The target is a DUF4325 domain-containing protein from Fusobacterium.

Target sequence: MKIKVFEIIGGQFAVSAEKGKTLYDSIVKNISLGEIPIILDFEGIEMTISTFFNLAYGELFKDYTEEEVEKLVKFENAKEISLSQIKQVKINALKLYRRGVD

Starting minibinder: SSLRNRRIEAVLRIISKVAKEMGSGFAKKVNMEIAYSLEQEAPVSVKEMIRMIRRVAKANPGLRGDARRAIKRVRELAALEAAQ

Predicted starting complex, target first:
Amino acid sequence: MKIKVFEIIGGQFAVSAEKGKTLYDSIVKNISLGEIPIILDFEGIEMTISTFFNLAYGELFKDYTEEEVEKLVKFENAKEISLSQIKQVKINALKLYRRGVD
Amino acid sequence: SSLRNRRIEAVLRIISKVAKEMGSGFAKKVNMEIAYSLEQEAPVSVKEMIRMIRRVAKANPGLRGDARRAIKRVRELAALEAAQ
Repeated sequence: MKIKVFEIIGGQFAVSAEKGKTLYDSIVKNISLGEIPIILDFEGIEMTISTFFNLAYGELFKDYTEEEVEKLVKFENAKEISLSQIKQVKINALKLYRRGVD
Repeated sequence: SSLRNRRIEAVLRIISKVAKEMGSGFAKKVNMEIAYSLEQEAPVSVKEMIRMIRRVAKANPGLRGDARRAIKRVRELAALEAAQ
């Protein structure tokens, strides 16, 4: 299932937790429908911040292992800075959700 | 809040339009600074964007021409919105 992030968040600026939650809800919906893997297409996105990815992507590690998330979610057309933010968000989420009590 | 997010996006629309007019080198430096400011929850306004463009120019002398033109355009677009 290919998701146009621009369409889901309604614009070019992925710069809030609210927009992140909207994308997260779309991801979880597609997982529940078996529409996997989910390809997040960042075409038309001009800016992202780590706060956005904490909600959109990092929250998945609460319910899924690292291996599961890597199979469920793929990224296309993301800028290098966005990929760096995604990587750090994953590292932080694994520390938070996969070590147990926080 | 959603009001803060709407204000931020309004300012980002102005600066995104201006950055596209100047070229990719300028746009890259400005977008990096904006992303950093947003992560730090710093104020986002037309005035703060102009201050940030000046910092980019100071740190990147080769972009001073683009920065000067960008500041003029940001002021023009902000004035047009105030007049509507």

All structures and binding changes here come from a computational model's assessment of predicted interfaces, not from measurement.

## Variant 1: position 31

Asn31, on the binder's second helix, rests against target Met47. What happens when Asn31 changes to Leu?

Prediction: The modelled interaction is about the same. Leucine also packs on Met47, so a greasier side chain alone seems to add little. The starting design remains the parent, the best design so far, on which each variant is built.

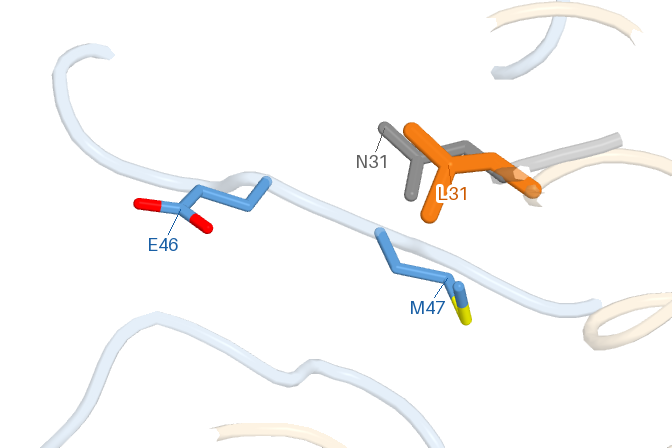
Asn31 to Leu beside target Glu46 and Met47, with the old side chain gray, the new one orange and target residues blue. Here and below, any dashes link polar atoms that lie close in one sampled model; a bond that most other predictions lack is treated as absent in the text.

## Variant 2: positions 12 and 13

On the binder's first helix, Leu12 and Arg13 both pack on target Phe13. How does the design fare with Leu12 to Gln and Arg13 to Met?

Prediction: Predicted affinity is far lower, and the parent stays. The model finds no reliable placement for the binder. A polar glutamine may suit the aromatic ring poorly, though either edit could be responsible.

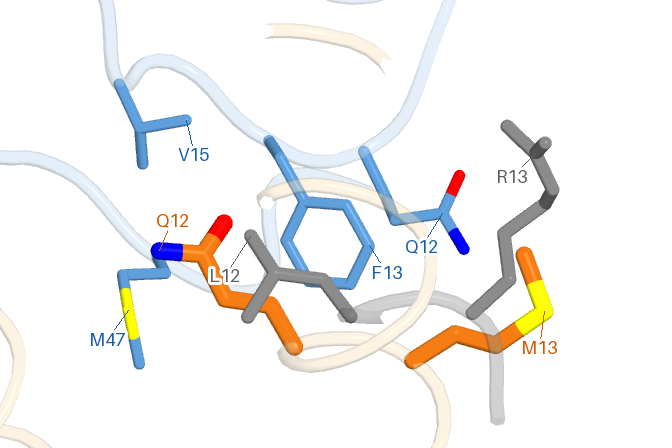
Leu12 to Gln and Arg13 to Met, with target Gln12, Phe13, Val15 and Met47.

## Variant 3: positions 12 and 38

Binder Leu12 touches target Phe13, while Leu38, on the second helix, lies against target Val15 and Ile49. What follows from Leu12 to Ser with Leu38 to Tyr?

Prediction: The pair is expected to hurt badly and is dropped. The binder's position becomes uncertain. Serine probably gives up nonpolar contact, and tyrosine may be too bulky for its site.

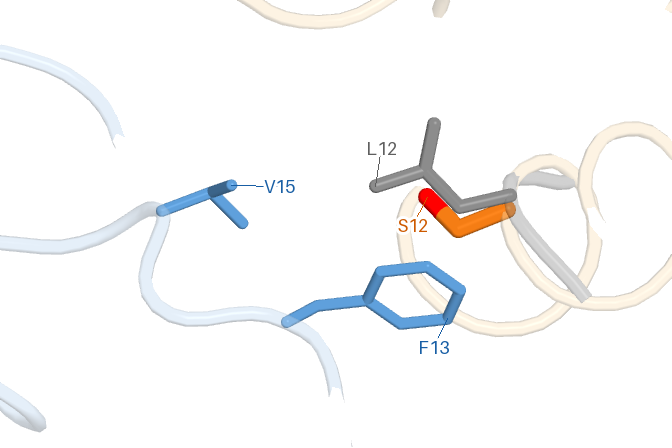
Leu12 to Ser near target Phe13 and Val15, overlaid on the parent's pose.

## Variant 4: positions 16 and 39

Binder Ser16, on the first helix, hydrogen-bonds to target Glu46. Glu39, on the second, packs on target Ile49 and Ser50 and hydrogen-bonds to Ser50, its backbone and Thr51. What do Ser16 to Gly and Glu39 to Leu do?

Prediction: The modelled interaction gets much weaker, so neither edit is kept. No dependable complex emerges. Neither new side chain can hydrogen-bond, and glycine may also loosen the helix.

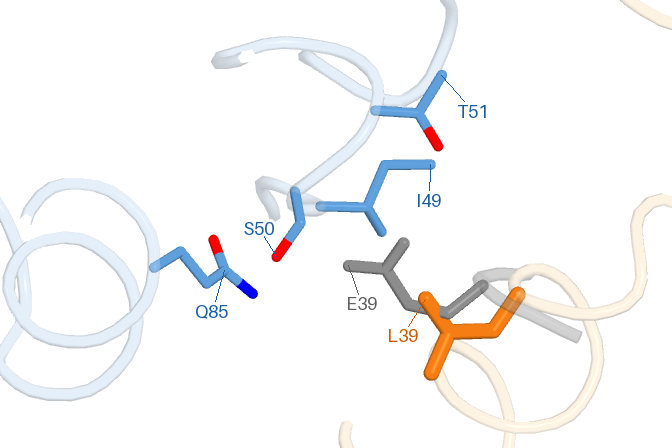
Glu39 to Leu in the parent's pose, with target Ile49, Ser50, Thr51 and Gln85.

## Variant 5: positions 13 and 39

Binder Arg13 lies on target Phe13, and Glu39 bonds to target Ser50 and Thr51. What is the effect of Arg13 to Glu plus Glu39 to Val?

Prediction: The predicted effect is strongly negative, and the parent stands. The model cannot settle on a binding arrangement. Valine cannot accept hydrogen bonds as glutamate does, and an acid at 13 may be a poorer neighbour for the ring.

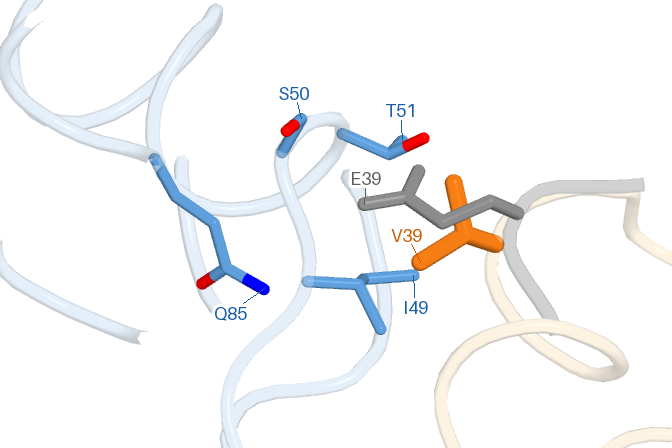
Glu39 to Val superimposed on the parent's pose, near target Ile49, Ser50 and Thr51.

## Variant 6: positions 9 and 39

Glu9, on the binder's first helix, packs on target Phe13, while Glu39 meets target Ile49, Ser50 and Thr51. How do Glu9 to Arg and Glu39 to Ala fare?

Prediction: Predicted affinity is much lower, with no trustworthy pose, and both edits are discarded. Leucine, valine and alanine at 39 have now shared this outcome. That points to the carboxylate, although each came with a second edit.

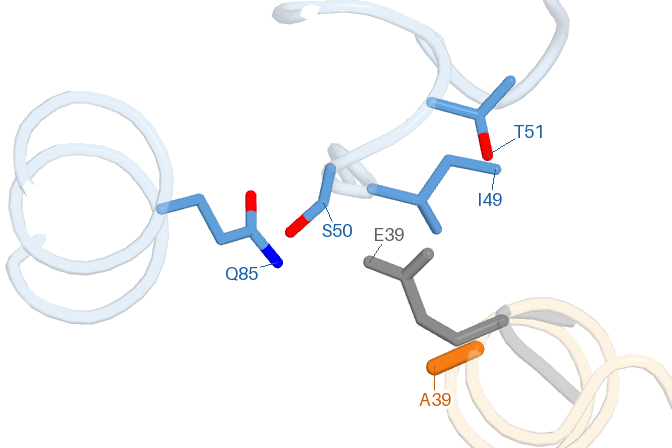
Glu39 to Ala beside target Ile49, Ser50, Thr51 and Gln85.

## Variant 7: positions 5 and 32

Asn5, early in the binder's first helix, only grazes target Ser16 and Glu18. Met32, on the second, has no lasting target contact. What comes of Asn5 to Glu and Met32 to Gln?

Prediction: The modelled interaction gets stronger, and this variant becomes the parent. Glu5 hydrogen-bonds to target Ser16, though it sits near the like charge of Glu18. Gln32 just brushes target Ile81. The new bond may explain the gain, but the edits are not tested apart.

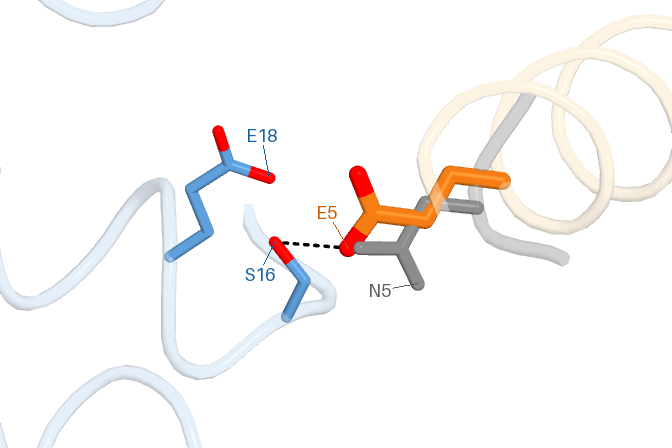
Asn5 to Glu with target Ser16 and Glu18.

## Variant 8: positions 16, 31, 34 and 42

In this parent, binder Ser16 touches target Phe13 and hydrogen-bonds to Glu46. Asn31 skims target Met47, Ile34 packs on it, and Ala42, in a loop, makes no steady contact. What about Ser16 to Ile, Asn31 to Leu, Ile34 to Val and Ala42 to Lys together?

Prediction: The combination is expected to help, and all four edits carry forward. Ile16 packs on Glu46, Leu31 and Val34 pack on Met47, and Lys42 stays clear of the target. Glu39 loses its bonds to target Thr51. Added nonpolar packing may outweigh the lost hydrogen bonds, but no single edit can claim the credit, and Leu31 alone made little difference earlier.

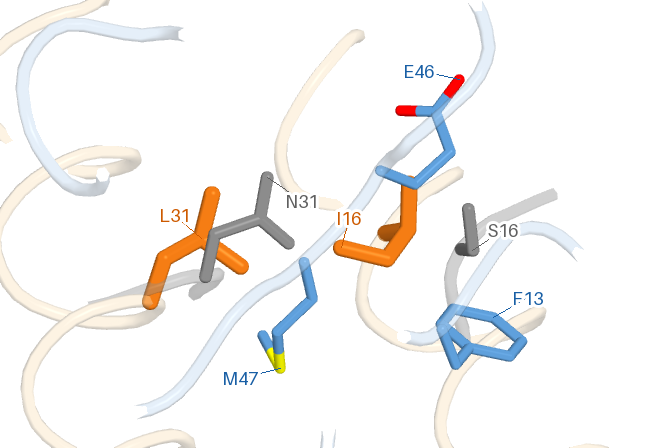
Ser16 to Ile and Asn31 to Leu, with target Phe13, Glu46 and Met47.

## Variant 9: positions 9, 13, 31 and 38

Binder Glu9 and Arg13 pack on target Phe13, and Glu9 now also forms a salt bridge with target Lys19. Leu31 touches target Met47, and Leu38 touches Val15 and Ile49. What results from Glu9 to Ile, Arg13 to Val, Leu31 to Glu and Leu38 to Phe?

Prediction: The modelled interaction is far weaker, leaving the parent in place. The binder has no convincing pose. Plausible causes include the lost salt bridge, a charge against Met47 and crowding by the ring at 38.

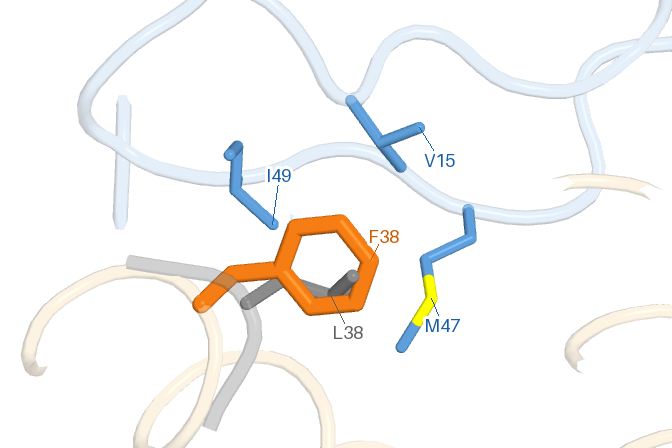
Leu38 to Phe near target Val15, Met47 and Ile49.

## Variant 10: positions 5 and 13

Binder Glu5 forms a salt bridge with target Lys19 in the current parent, and Arg13 rests on target Phe13. Do Glu5 to Ile and Arg13 to Phe help or hurt?

Prediction: They are expected to hurt and are not adopted. Ile5 hardly reaches target Ser16, and the new phenylalanine only grazes target Gln12 and Phe13. Binder Leu12 gains contact with target Val15, but that apparently cannot offset the lost charge pair and arginine packing.

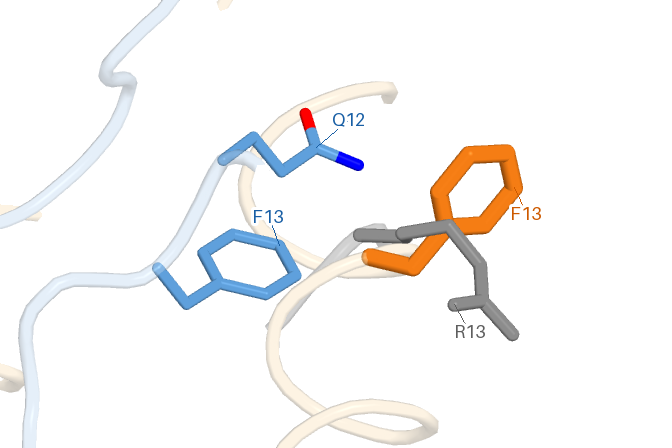
Binder Arg13 to Phe beside target Gln12 and Phe13.

## Variant 11: position 35

Ala35, on the binder's second helix, makes only glancing contact with target Thr48, Ile49 and Gln85. What does Ala35 to Val do?

Prediction: Predicted affinity is higher, giving a new parent. Val35 packs on target Met47, and Glu39 regains its hydrogen bonds to target Thr51 and its backbone. This lone edit earns the credit, probably because two extra methyl groups fill space that alanine left open.

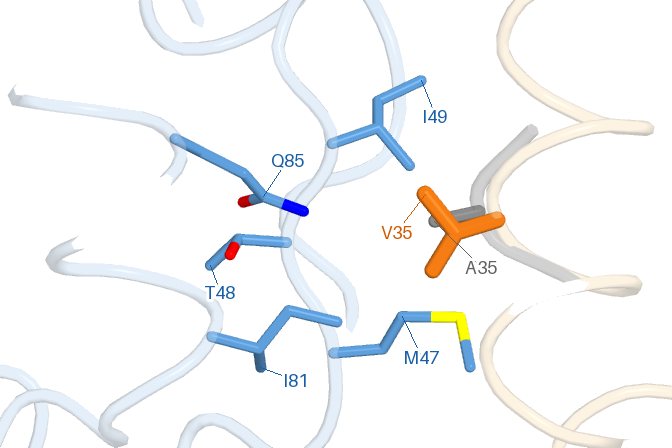
Ala35 to Val with target Met47, Thr48, Ile49, Ile81 and Gln85.

## Variant 12: positions 13, 16, 20 and 39

Binder Arg13 touches target Phe13, and Ile16 now packs on Phe13 and Met47. Lys20, on the same helix, forms a salt bridge with target Glu46, while Glu39 bonds to target Ser50 and Thr51. How do Arg13 to Pro, Ile16 to Phe, Lys20 to Arg and Glu39 to Asp fare?

Prediction: The predicted effect is large and negative, so the parent is unchanged. Pro13 and Phe16 keep the same packing partners, but Arg20 scarcely reaches Glu46, and Asp39 loses the bond to the Ser50 side chain. Binder Glu5 and Ile8 gain contacts. Those gains may be outweighed by the lost polar interactions or by proline straining the helix.

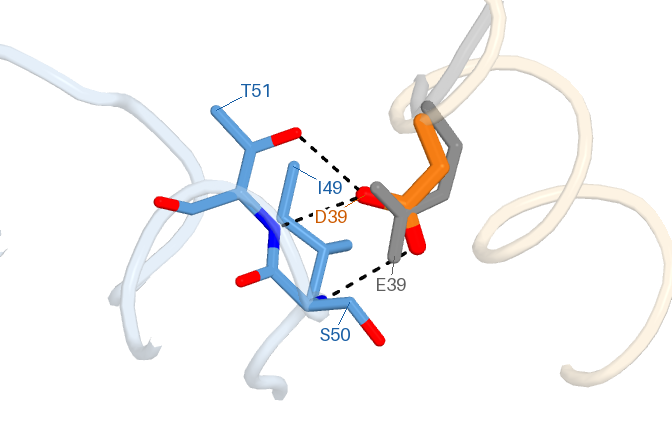
Glu39 to Asp beside target Ile49, Ser50 and Thr51.

## Variant 13: positions 12 and 16

Binder Leu12 packs on target Phe13, and Ile16 on both Phe13 and Met47. What happens with Leu12 to Trp and Ile16 to Asp?

Prediction: Predicted affinity falls sharply, and the edits are set aside. The model cannot place the binder with confidence. Tryptophan may overfill its site, while aspartate brings a charge to a nonpolar patch near the acidic target Glu46.

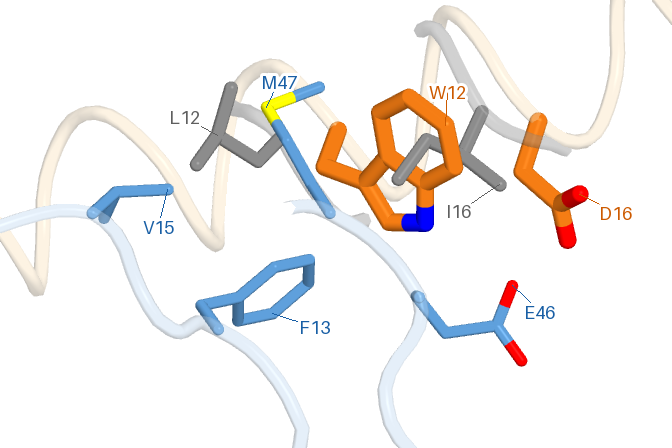
Leu12 to Trp and Ile16 to Asp, with target Phe13, Val15, Glu46 and Met47.

## Variant 14: positions 12 and 20

Binder Leu12 sits against target Phe13, and Lys20 pairs with target Glu46. What follows from Leu12 to Ile and Lys20 to Pro?

Prediction: The modelled interaction gets weaker, and the parent holds. Ile12 reaches target Phe13, Val15 and Met47, but Pro20 makes no lasting contact. Ile16 loses its packing on Phe13 and Met47, and Glu39 its bond to the Thr51 backbone. Proline removes the salt bridge and may distort the helix, though isoleucine could share the blame.

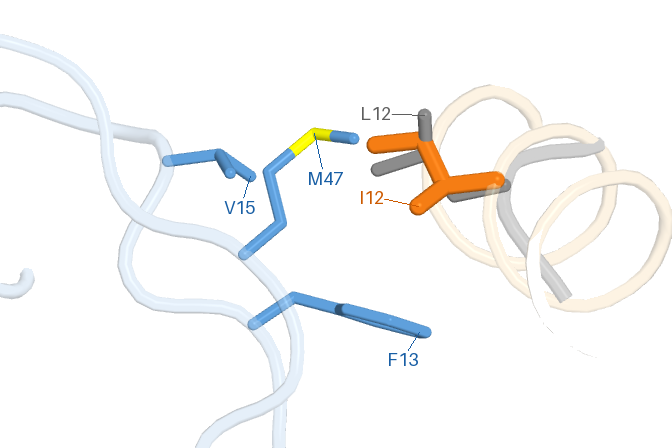
Leu12 to Ile near target Phe13, Val15 and Met47.

## Variant 15: position 12

Binder Leu12 packs on target Phe13. What does Leu12 to Val do on its own?

Prediction: The predicted effect is negative, so leucine stays. Val12 touches both Phe13 and Met47, while Glu39 loses its bonds to target Thr51. An extra packing partner does not ensure a better fit. Leucine's length and shape may suit this site better, and it generally favors helices more than valine does.

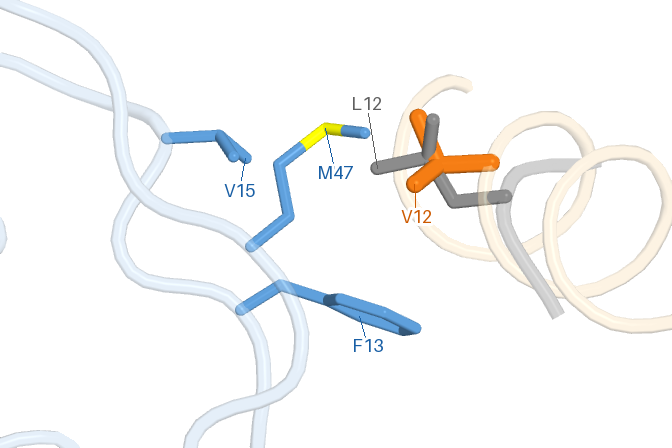
Leu12 to Val with target Phe13, Val15 and Met47.

## Variant 16: positions 19 and 28

Neither Ala19, on the binder's first helix, nor Lys28, on its second, has steady contact with the target. What comes of Ala19 to Leu and Lys28 to Leu?

Prediction: The pair is expected to help, and both edits are kept. Neither leucine engages the target. Leu31 gains packing on target Met47 and Ile81, while Val35 loses Met47 and Glu39 loses its bonds to Thr51. These contacts do not clearly explain the gain, which might come from how the binder's helices sit together.

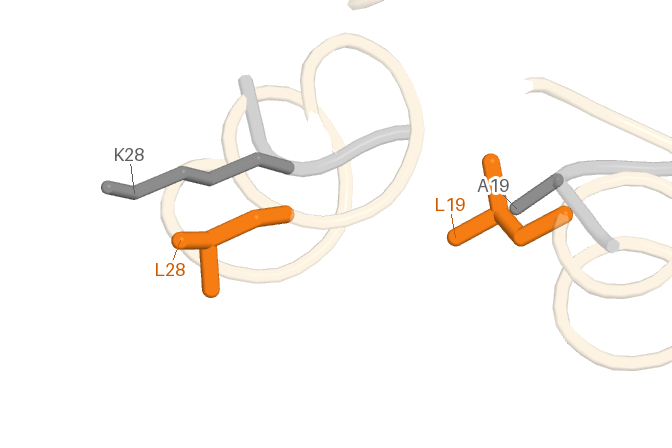
Ala19 to Leu and Lys28 to Leu, with no target residue close enough to draw.

## What the predictions favor

Variant 16 is the best design overall, with a confidently modelled interface and far higher predicted affinity than the start. It combines the edits of variants 7, 8, 11 and 16.

Final sequence: SSLRERRIEAVLRIIIKVLKEMGSGFALKVLQEVVYSLEQEKPVSVKEMIRMIRRVAKANPGLRGDARRAIKRVRELAALEAAQ

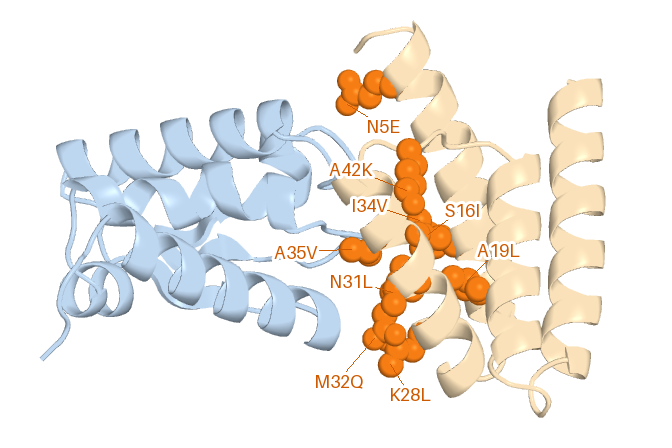
The final complex, with the target pale blue, the binder pale orange and side chains that differ from the start as orange spheres.

The predictions favor medium-sized aliphatic side chains over the target's nonpolar patch. Binder Leu12 covers Phe13, Val15 and Met47, and Ile16 lies on Phe13, Glu46 and Met47. Leu31 and Val34 also meet Met47, Val35 meets Ile49, and Leu38 touches Val15 and Ile49. Single edits support leucine over valine at 12 and valine over alanine at 35.

Around this patch, the predictions favor long charged side chains: binder Glu5 and Glu9 opposite target Lys19, Arg13 against target Phe13, Lys20 opposite target Glu46, and Glu39 hydrogen-bonding to target Ser50. The bonds from Glu39 to Thr51 come and go among the improved designs, so they appear less important.

The predictions argue against replacing Glu39 or Arg13, against aromatic rings at binder positions 12, 16 and 38, against polar residues at 12 or acids at 16 and 31, and against proline in the first helix. These warnings come from combined edits, so each is less certain individually.